The target is the DNA-binding transcriptional regulator ModE from Euryarchaeota: MEHLPNFKMWLEDKEKRYILGKGTADLLLKIKELRSISEAANYYSISYAHAWRKIRAIEKSSGQEIISRTRGGKGGGHSELTPFGEKILSEYLRTKEALEKCIKNL

The starting binder is an antibody Fv: VH: QVQLQESGPGLVKPSQTLSLTCSFSGFSLSTPENGVGWIRQPSGKGLEWLAHIMNNDQEDYNPSLKSRLTISKDTSKNQVSLKITSVTAADTAVYFCARMDLTLFAFDSWGQGTLVTVSS VL: DIQMTQSTSSLSASVGDRVTITCRASQSISNELNWYQQKPGKAVKLLIYWGSSLQSGVPSRFSGSGSGTDYTLTISSLQQEDFATYFCQQVYGLPQTFGQGTKLEIK

Here is the predicted structure of the unmutated complex.
């Protein structure tokens, strides 16, 4: 039976504090797609509060907001990634892609 | 220590816009762990969550009223406002504002409430 | 929407009694449940969060328990000041929803 390699990865800051891993990266991608924390939480079958806590943990450890709301007024506003949120998500995805290519060349 | 006070018009005619203000002290919306929500209670009935706003400007609304509600904050004045458009008799209730502690996800401090009656 | 049902709308008990108030969710809410006390003329008070965690400043005679869809608030030795209406609230999903309340009357 053949065994295939895999990996786990996460982002840290210079002080080795955890920033972003797979579960939260997936959540951020879904928030970006659906423009809603609540709908993204539903997609992954987690509570709104649990999704919120995952986001707040990153904001606390990084000292920067990763989600903001665009104004739509009258219930029309949307959740969006901040520039920092986009940056860390992009860094995560680029690194993941590089590792996936590395594994394929084994 | 934490205190919230609702203010509103008392009486509003049908089809008008209801405007409410929550003035608070003992905490700030510039602090990441804080939010403010609005809850209402019709006479002799249960509590209905209307909306909340968080320090990072995240707003969420009860979908049963979402097109009629607008929540906003003025962090420098320690105030949160709620507007409800096109009111009817069904909007007659006591309106509460409350601090939402985002580490607990609970309303841990409430105002006394303000009665709003919708009547022609 | 997640419905919260408090099947008992009114309950009578004597000072010193153990009182249990129940709350049922229309789906599992993973202990994302709070309990509140409302007295006439006073601000609503948070008692319990996360199903069972006691809020600071709340007397230890109050406790919360339960899991999944079924939750309870217990007052181990009822006091005169516990005359109030008690509400549960789920924060698992939006809209956040409350039970209809249980009015506790002290004889």
């Amino acid at each position: 039976m053949e065994h295939l390699p895999n990996f786990k990865m996460w982002l840290e800051d210079k002080e080795k504090r955890y920033i972003l891993g797979k579960g939260t990266a997936d959540l951020l991608l879904k928030i970006k797609e659906l423009r809603s924390i609540s709908e993204a939480a539903n997609y992954y079958s987690i509570s709104y509060a649990h999704a919120w806590r995952k986001i707040r943990a990153i904001e606390k450890s990084s000292g920067q907001e990763i989600i903001s709301r665009t104004r739509g007024g009258k219930g029309g506003g949307h959740s969006e990634l901040t520039p920092f949120g986009e940056k860390i998500l992009s860094e995560y995805l680029r690194t993941k892609e590089a590792l996936e290519k590395c594994i394929k060349n084994l | 220590q934490v205190q919230l006070q609702e203010s509103g018009p008392g009486l509003v005619k049908p089809s008008q816009t209801l405007s409410l203000t929550c003035s608070f002290s003992g905490f700030s919306l510039s602090t990441p762990e804080n939010g403010v929500g609005w809850i209402r209670q019709p006479s002799g009935k249960g509590l209905e969550w209307l909306a909340h706003i968080m320090n990072n400007d995240q707003e969420d609304y009860n979908p049963s009223l979402k097109s009629r509600l607008t929540i906003s904050k003025d962090t420098s004045k320690n105030q949160v406002s709620l507007k409800i458009t096109s009111v009817t008799a069904a909007d007659t209730a006591v309106y509460f504002c409350a601090r939402m502690d985002l580490t607990l996800f609970a309303f841990d401090s409430w105002g006394q409430g303000t009665l709003v009656t919708v009547s022609s | 929407d997640i419905q919260m049902t408090q099947s008992t709308s009114s309950l009578s008990a004597s000072v010193g009694d153990r009182v249990t108030i129940t709350c049922r969710a229309s789906q599992s809410i993973s202990n994302e449940l709070n309990w509140y006390q409302q007295k006439p003329g006073k601000a609503v008070k948070l008692l319990i969060y996360w199903g069972s965690s006691l809020q600071s400043g709340v007397p230890s005679r109050f406790s919360g328990s339960g899991s999944g869809t079924d939750y309870t608030l217990t007052i181990s030795s009822l006091q005169q000041e516990d005359f109030a209406t008690y509400f549960c609230q789920q924060v698992y999903g939006l809209p956040q929803t409350f039970g209809q309340g249980t009015k506790l009357e002290i004889k």

The site spans a helical stretch of ModE bearing Y48, A49, W52, R53 and R56, and a loop that includes I67 and R69. Binder residues carry H: or L: for the heavy or light chain and are numbered sequentially along each, while target residues have no prefix. All structures and binding effects described here are computed predictions, not laboratory measurements. Each round makes replacements in the parent, the best design so far.

## Round 1: H:L102E

H:L102E puts an acid in CDR-H3, where leucine rests against W52. Set against the parent, the variant is predicted to bind less well and is dropped.

No reliable pose emerges. A likely reason is that a charged group suits the indole ring less well than a hydrocarbon does.

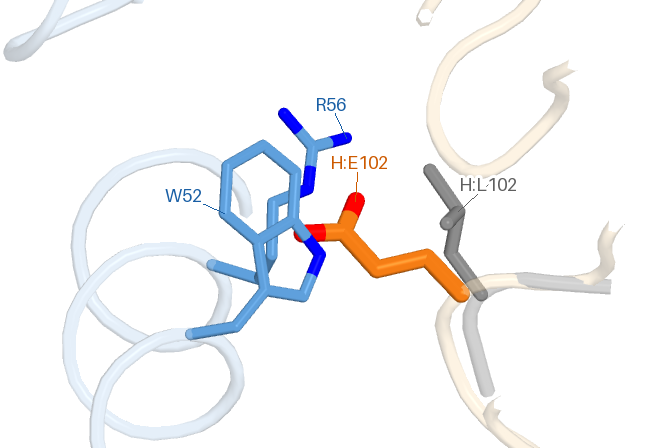
H:L102E is overlaid on the parent's pose, with the old side chain gray, the new one orange, and target residues W52 and R56 blue. Only one of the repeated predictions is pictured each time, with dashes for its possible hydrogen bonds; the text follows the consensus of the predictions, so the two can differ.

## Round 2: H:N55Y

H:N55Y replaces a CDR-H2 asparagine that only grazes E65. With it applied, predicted binding is enhanced, and the variant becomes the parent.

Tyrosine lies against W52 and hydrogen-bonds to R56, while L:Y92 gains a hydrogen bond to the S45 backbone. The larger side chain probably reaches surface that asparagine cannot.

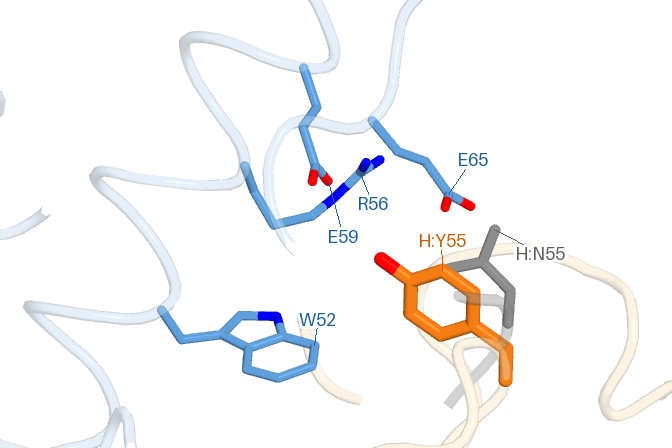
H:N55Y is shown with W52, R56, E59 and E65.

## Round 3: H:F105V

H:F105V shrinks a CDR-H3 residue that contacts Y48, A49 and W52. Its computed effect on binding is unfavorable, so the parent stays.

Valine reaches only A49, and H:Y55 loses its bond to R56. New contacts from H:E33 to R56 and H:H52 to Y48 apparently cannot make up for the lost aromatic packing.

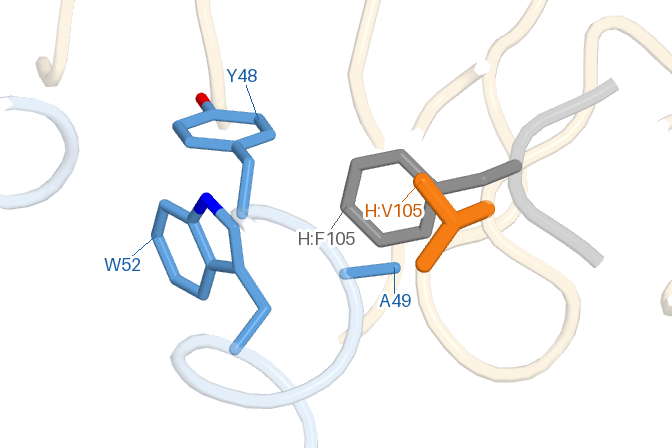
H:F105V is shown with Y48, A49 and W52.

## Round 4: H:E33D

H:E33D shortens a CDR-H1 acid that forms salt bridges with R56 and K60. Predicted affinity is roughly maintained, and the parent is kept.

Aspartate pairs with R56 alone, suggesting that the K60 bridge adds little.

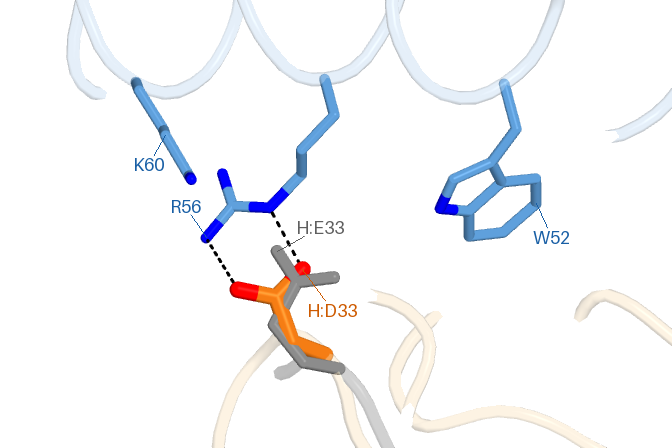
H:E33D is shown with W52, R56 and K60.

## Round 5: H:N56R and L:L94Y

H:N56R replaces a CDR-H2 residue that brushes W52, and L:L94Y a CDR-L3 residue lying against S38 and Y48. The pair's modelled affinity trails the parent's by a wide margin, and both are discarded.

The variant cannot be placed with confidence. Either larger side chain might crowd the interface, and arginine adds positive charge against an already basic site, but their effects cannot be separated.

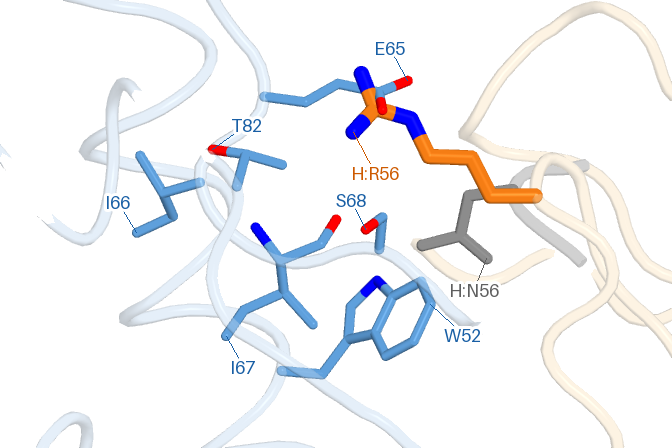
H:N56R is overlaid on the parent's pose near W52, E65, I67 and S68.

## Round 6: H:E59W and H:F105T

H:E59W alters a CDR-H2 residue that touches R69 and bonds to it through its own backbone, while H:F105T removes the ring contacting Y48, A49 and W52. Predicted binding is inferior to that of the parent, which stays.

Tryptophan keeps the R69 contacts and adds R71. Threonine touches only A49, and the H:Y55 bond to R56 disappears. The resemblance to H:F105V points to the missing phenyl ring, though this pair cannot establish that.

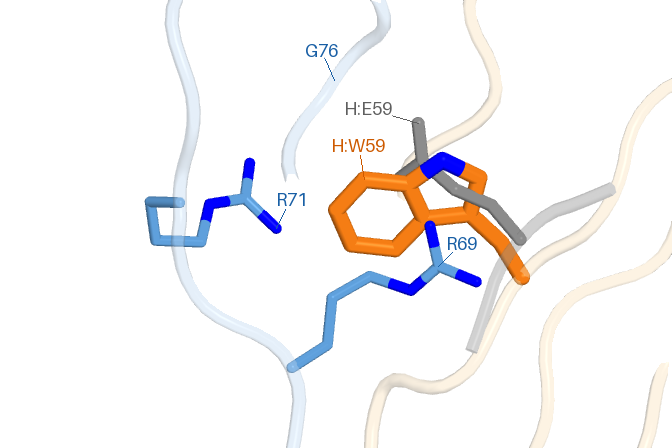
H:E59W is shown with R69, R71 and G76.

## Round 7: H:E33G

H:E33G removes the side chain bridging to R56 and K60. With it applied, binding is expected to strengthen, and the replacement is carried forward.

Glycine hardly meets R56, but H:Y55 switches its hydrogen bond from R56 to E59, and H:H52 packs against and bonds to Y48. Extra room or backbone freedom may let these residues settle better, outweighing the salt bridges.

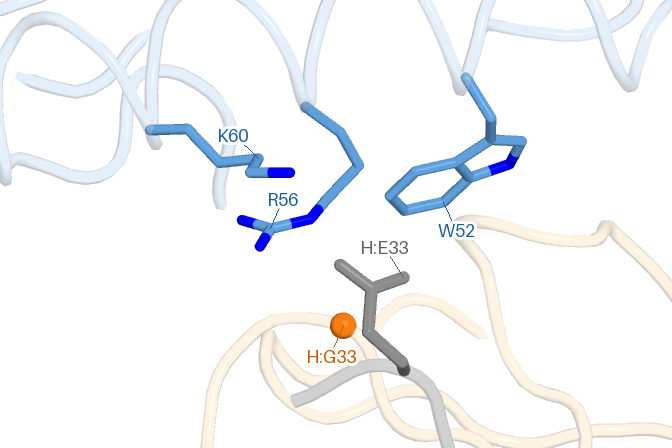
H:E33G is shown with W52, R56 and K60.

## Round 8: L:Q96F

L:Q96F replaces a CDR-L3 glutamine that has no lasting contact with ModE. The modelled effect on binding is favorable, making this the parent.

Phenylalanine settles against Y48. That ring contact seems to outweigh the loss of L:E32 packing with S47 and of the L:V91 contacts with A49, including a backbone hydrogen bond.

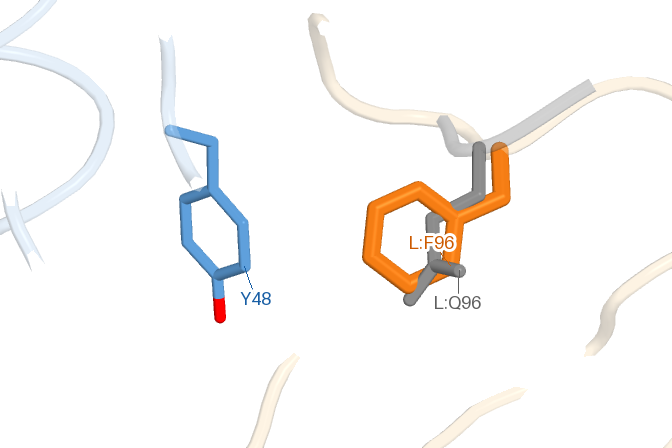
L:Q96F is shown with Y48.

## Round 9: H:Q58N

H:Q58N shortens a CDR-H2 amide that touches I37, W52 and I67 and hydrogen-bonds to S79 and the S68 backbone. Computed affinity is about unchanged, so glutamine stays.

Asparagine retains only the W52 and S79 contacts, which suggests that glutamine gains little from the others.

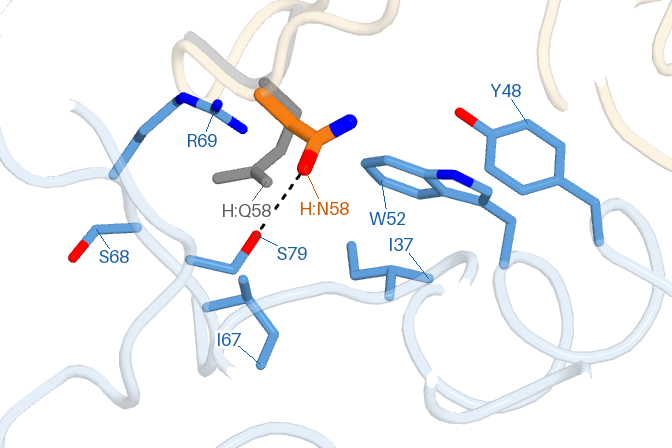
H:Q58N is shown with I37, W52, I67, S68 and S79.

## Round 10: H:P32S and H:Y55F

H:P32S replaces a CDR-H1 proline that skims R56 and E59. H:Y55F removes the hydroxyl from a tyrosine that contacts W52, R56, E59 and E65 and hydrogen-bonds to E59. Predicted affinity falls far short of the parent's, and neither is kept.

Phenylalanine holds only W52, serine grazes R56, and H:L102 gains contact with R56. The hydroxyl may anchor the ring and proline may shape its loop, so either loss could matter.

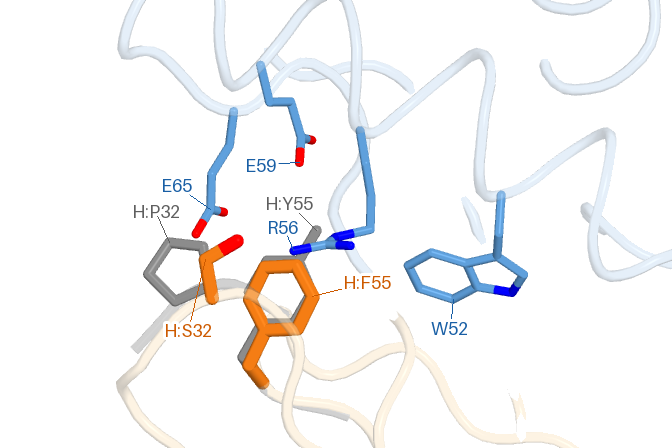
H:Y55F and H:P32S are shown with W52, R56, E59 and E65.

## Round 11: H:M54N

H:M54N puts a short amide in CDR-H2, where methionine leans on W52. Compared with the parent, the variant has weaker predicted binding and is set aside.

Asparagine scarcely reaches W52, H:N56 leaves that ring, and H:H52 loses Y48. Hydrogen bonds appear from H:N56 to the I67 backbone and from the CDR-H3 backbone to R53, but seemingly do not repay the lost packing.

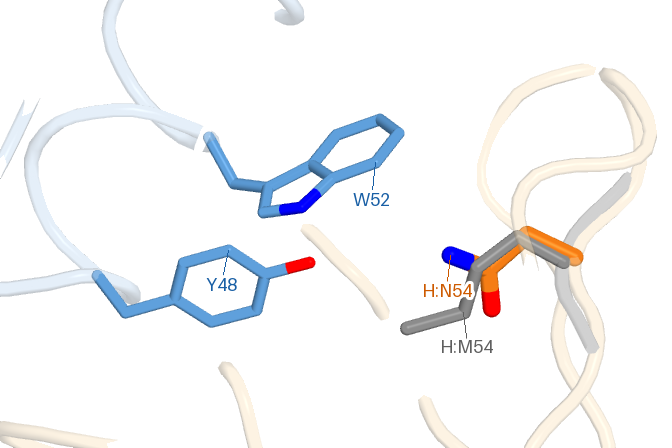
H:M54N is shown with Y48 and W52.

## Round 12: H:Q58W and H:E59Y

H:Q58W replaces the glutamine contacting I37, W52, I67, S68 and S79, and H:E59Y an acid now salt-bridged to R69. With both applied, predicted binding is enhanced, and both are carried forward.

Tryptophan spreads across S36, I37, W52, I67, S68, R69 and E80. Tyrosine lies along R69 and R71, bonds to R69 through its backbone, and hydrogen-bonds to the G72 backbone. H:N56 also gains bonds to I67 and S68. Broader coverage of the loop is a plausible reason, though neither replacement can be credited alone.

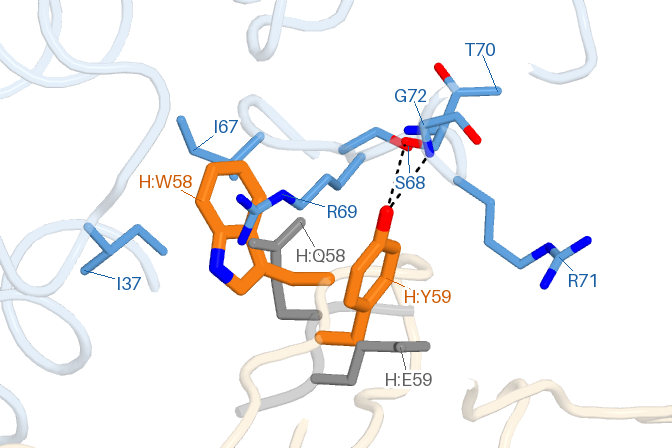
H:Q58W and H:E59Y are shown with I37 and the loop from I67 to G72.

## Round 13: H:N56T and L:G93A

H:N56T replaces the asparagine that touches W52 and bonds to I67 and S68, while L:G93A adds a methyl in CDR-L3 at the fringe of Y48. The computed effect on binding is essentially null, and the parent stands.

Threonine contacts E65 instead, alanine stays marginal, and H:L102 gains R56. H:Y55 loses its packing with W52, R56 and E65. The contacts do not explain why this costs so little.

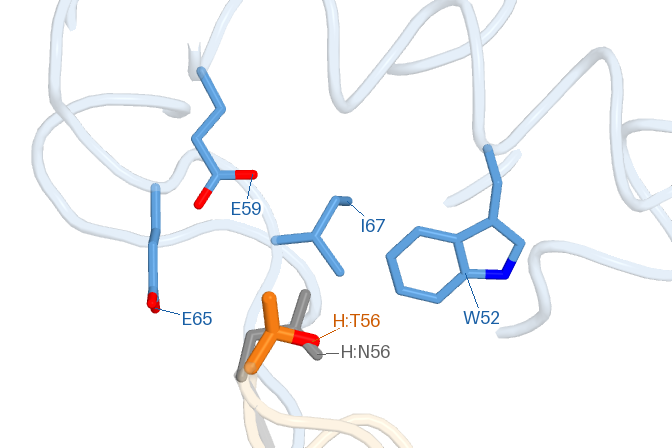
H:N56T is shown with W52, E59, E65 and I67.

## Round 14: H:D57Q and H:D60W

In CDR-H2, H:D57Q replaces an acid that lightly touches S68 and R69. H:D60W replaces one that packs against and hydrogen-bonds to Y48 and forms a salt bridge with R69. Predicted affinity worsens sharply, so both are dropped.

No dependable pose is available. Bulky tryptophan cannot reproduce the H:D60 salt bridge and may not fit, but H:D57Q could also contribute.

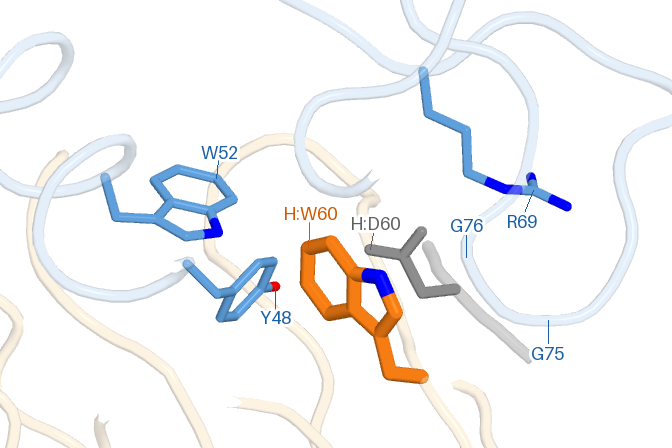
H:D60W is overlaid on the parent's pose near Y48, W52 and R69.

## Round 15: H:G33Y

H:G33Y adds a ring where glycine just brushes R56. The expected affinity trails far behind the parent's, and glycine stays.

The new tyrosine lies against R56 and bonds to E59, and the H:L102 backbone bonds to R56, but H:Y55 loses its packing with W52, R56 and E59. The tyrosines probably compete for space, consistent with glycine also outperforming the acids here.

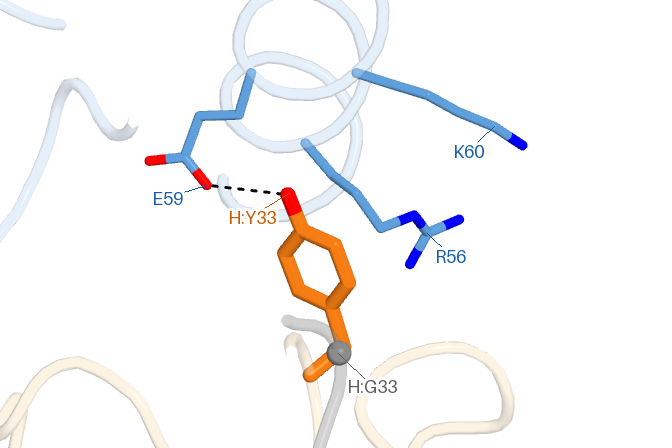
H:G33Y is shown with R56, E59 and K60.

## The resulting design

The best design carries H:E33G, H:N55Y, H:Q58W, H:E59Y and L:Q96F. It has a confidently modelled interface and is predicted to bind far better than the start.

Its sequence is: VH: QVQLQESGPGLVKPSQTLSLTCSFSGFSLSTPGNGVGWIRQPSGKGLEWLAHIMYNDWYDYNPSLKSRLTISKDTSKNQVSLKITSVTAADTAVYFCARMDLTLFAFDSWGQGTLVTVSS VL: DIQMTQSTSSLSASVGDRVTITCRASQSISNELNWYQQKPGKAVKLLIYWGSSLQSGVPSRFSGSGSGTDYTLTISSLQQEDFATYFCQQVYGLPFTFGQGTKLEIK

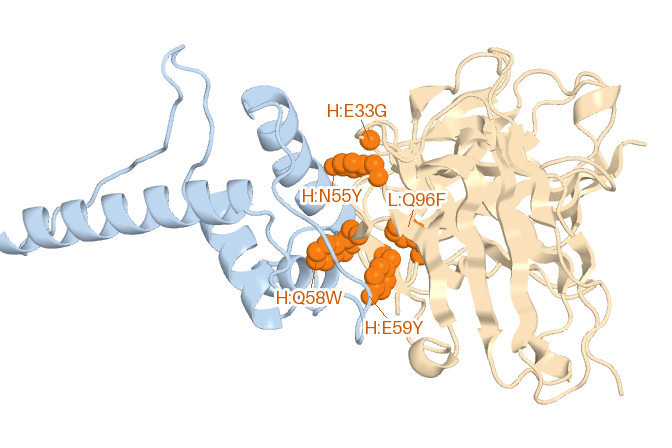
The final complex shows ModE in pale blue and the binder in pale orange, with side chains that differ from the start as orange spheres.

The predictions favor a binder that surrounds Y48 and W52 with aromatic and nonpolar side chains. H:F105 spans both rings, L:L94 and L:F96 meet Y48, and H:M54 and H:L102 meet W52. CDR-H2 carries much of the rest: tyrosine at H:55 reaches W52 and E59, the aromatic pair H:W58 and H:Y59 covers the target loop, and a small acid at H:60 links Y48 and R69.

They disfavor shrinking H:F105, putting polar side chains at H:54 or H:102, and adding bulk at H:33, where glycine does best. The paired changes at H:32 and H:55, H:56 and L:94, and H:57 and H:60 also fare badly, though individual blame is unresolved. Overall, the predictions favor added rings where they extend the packing without displacing their neighbors.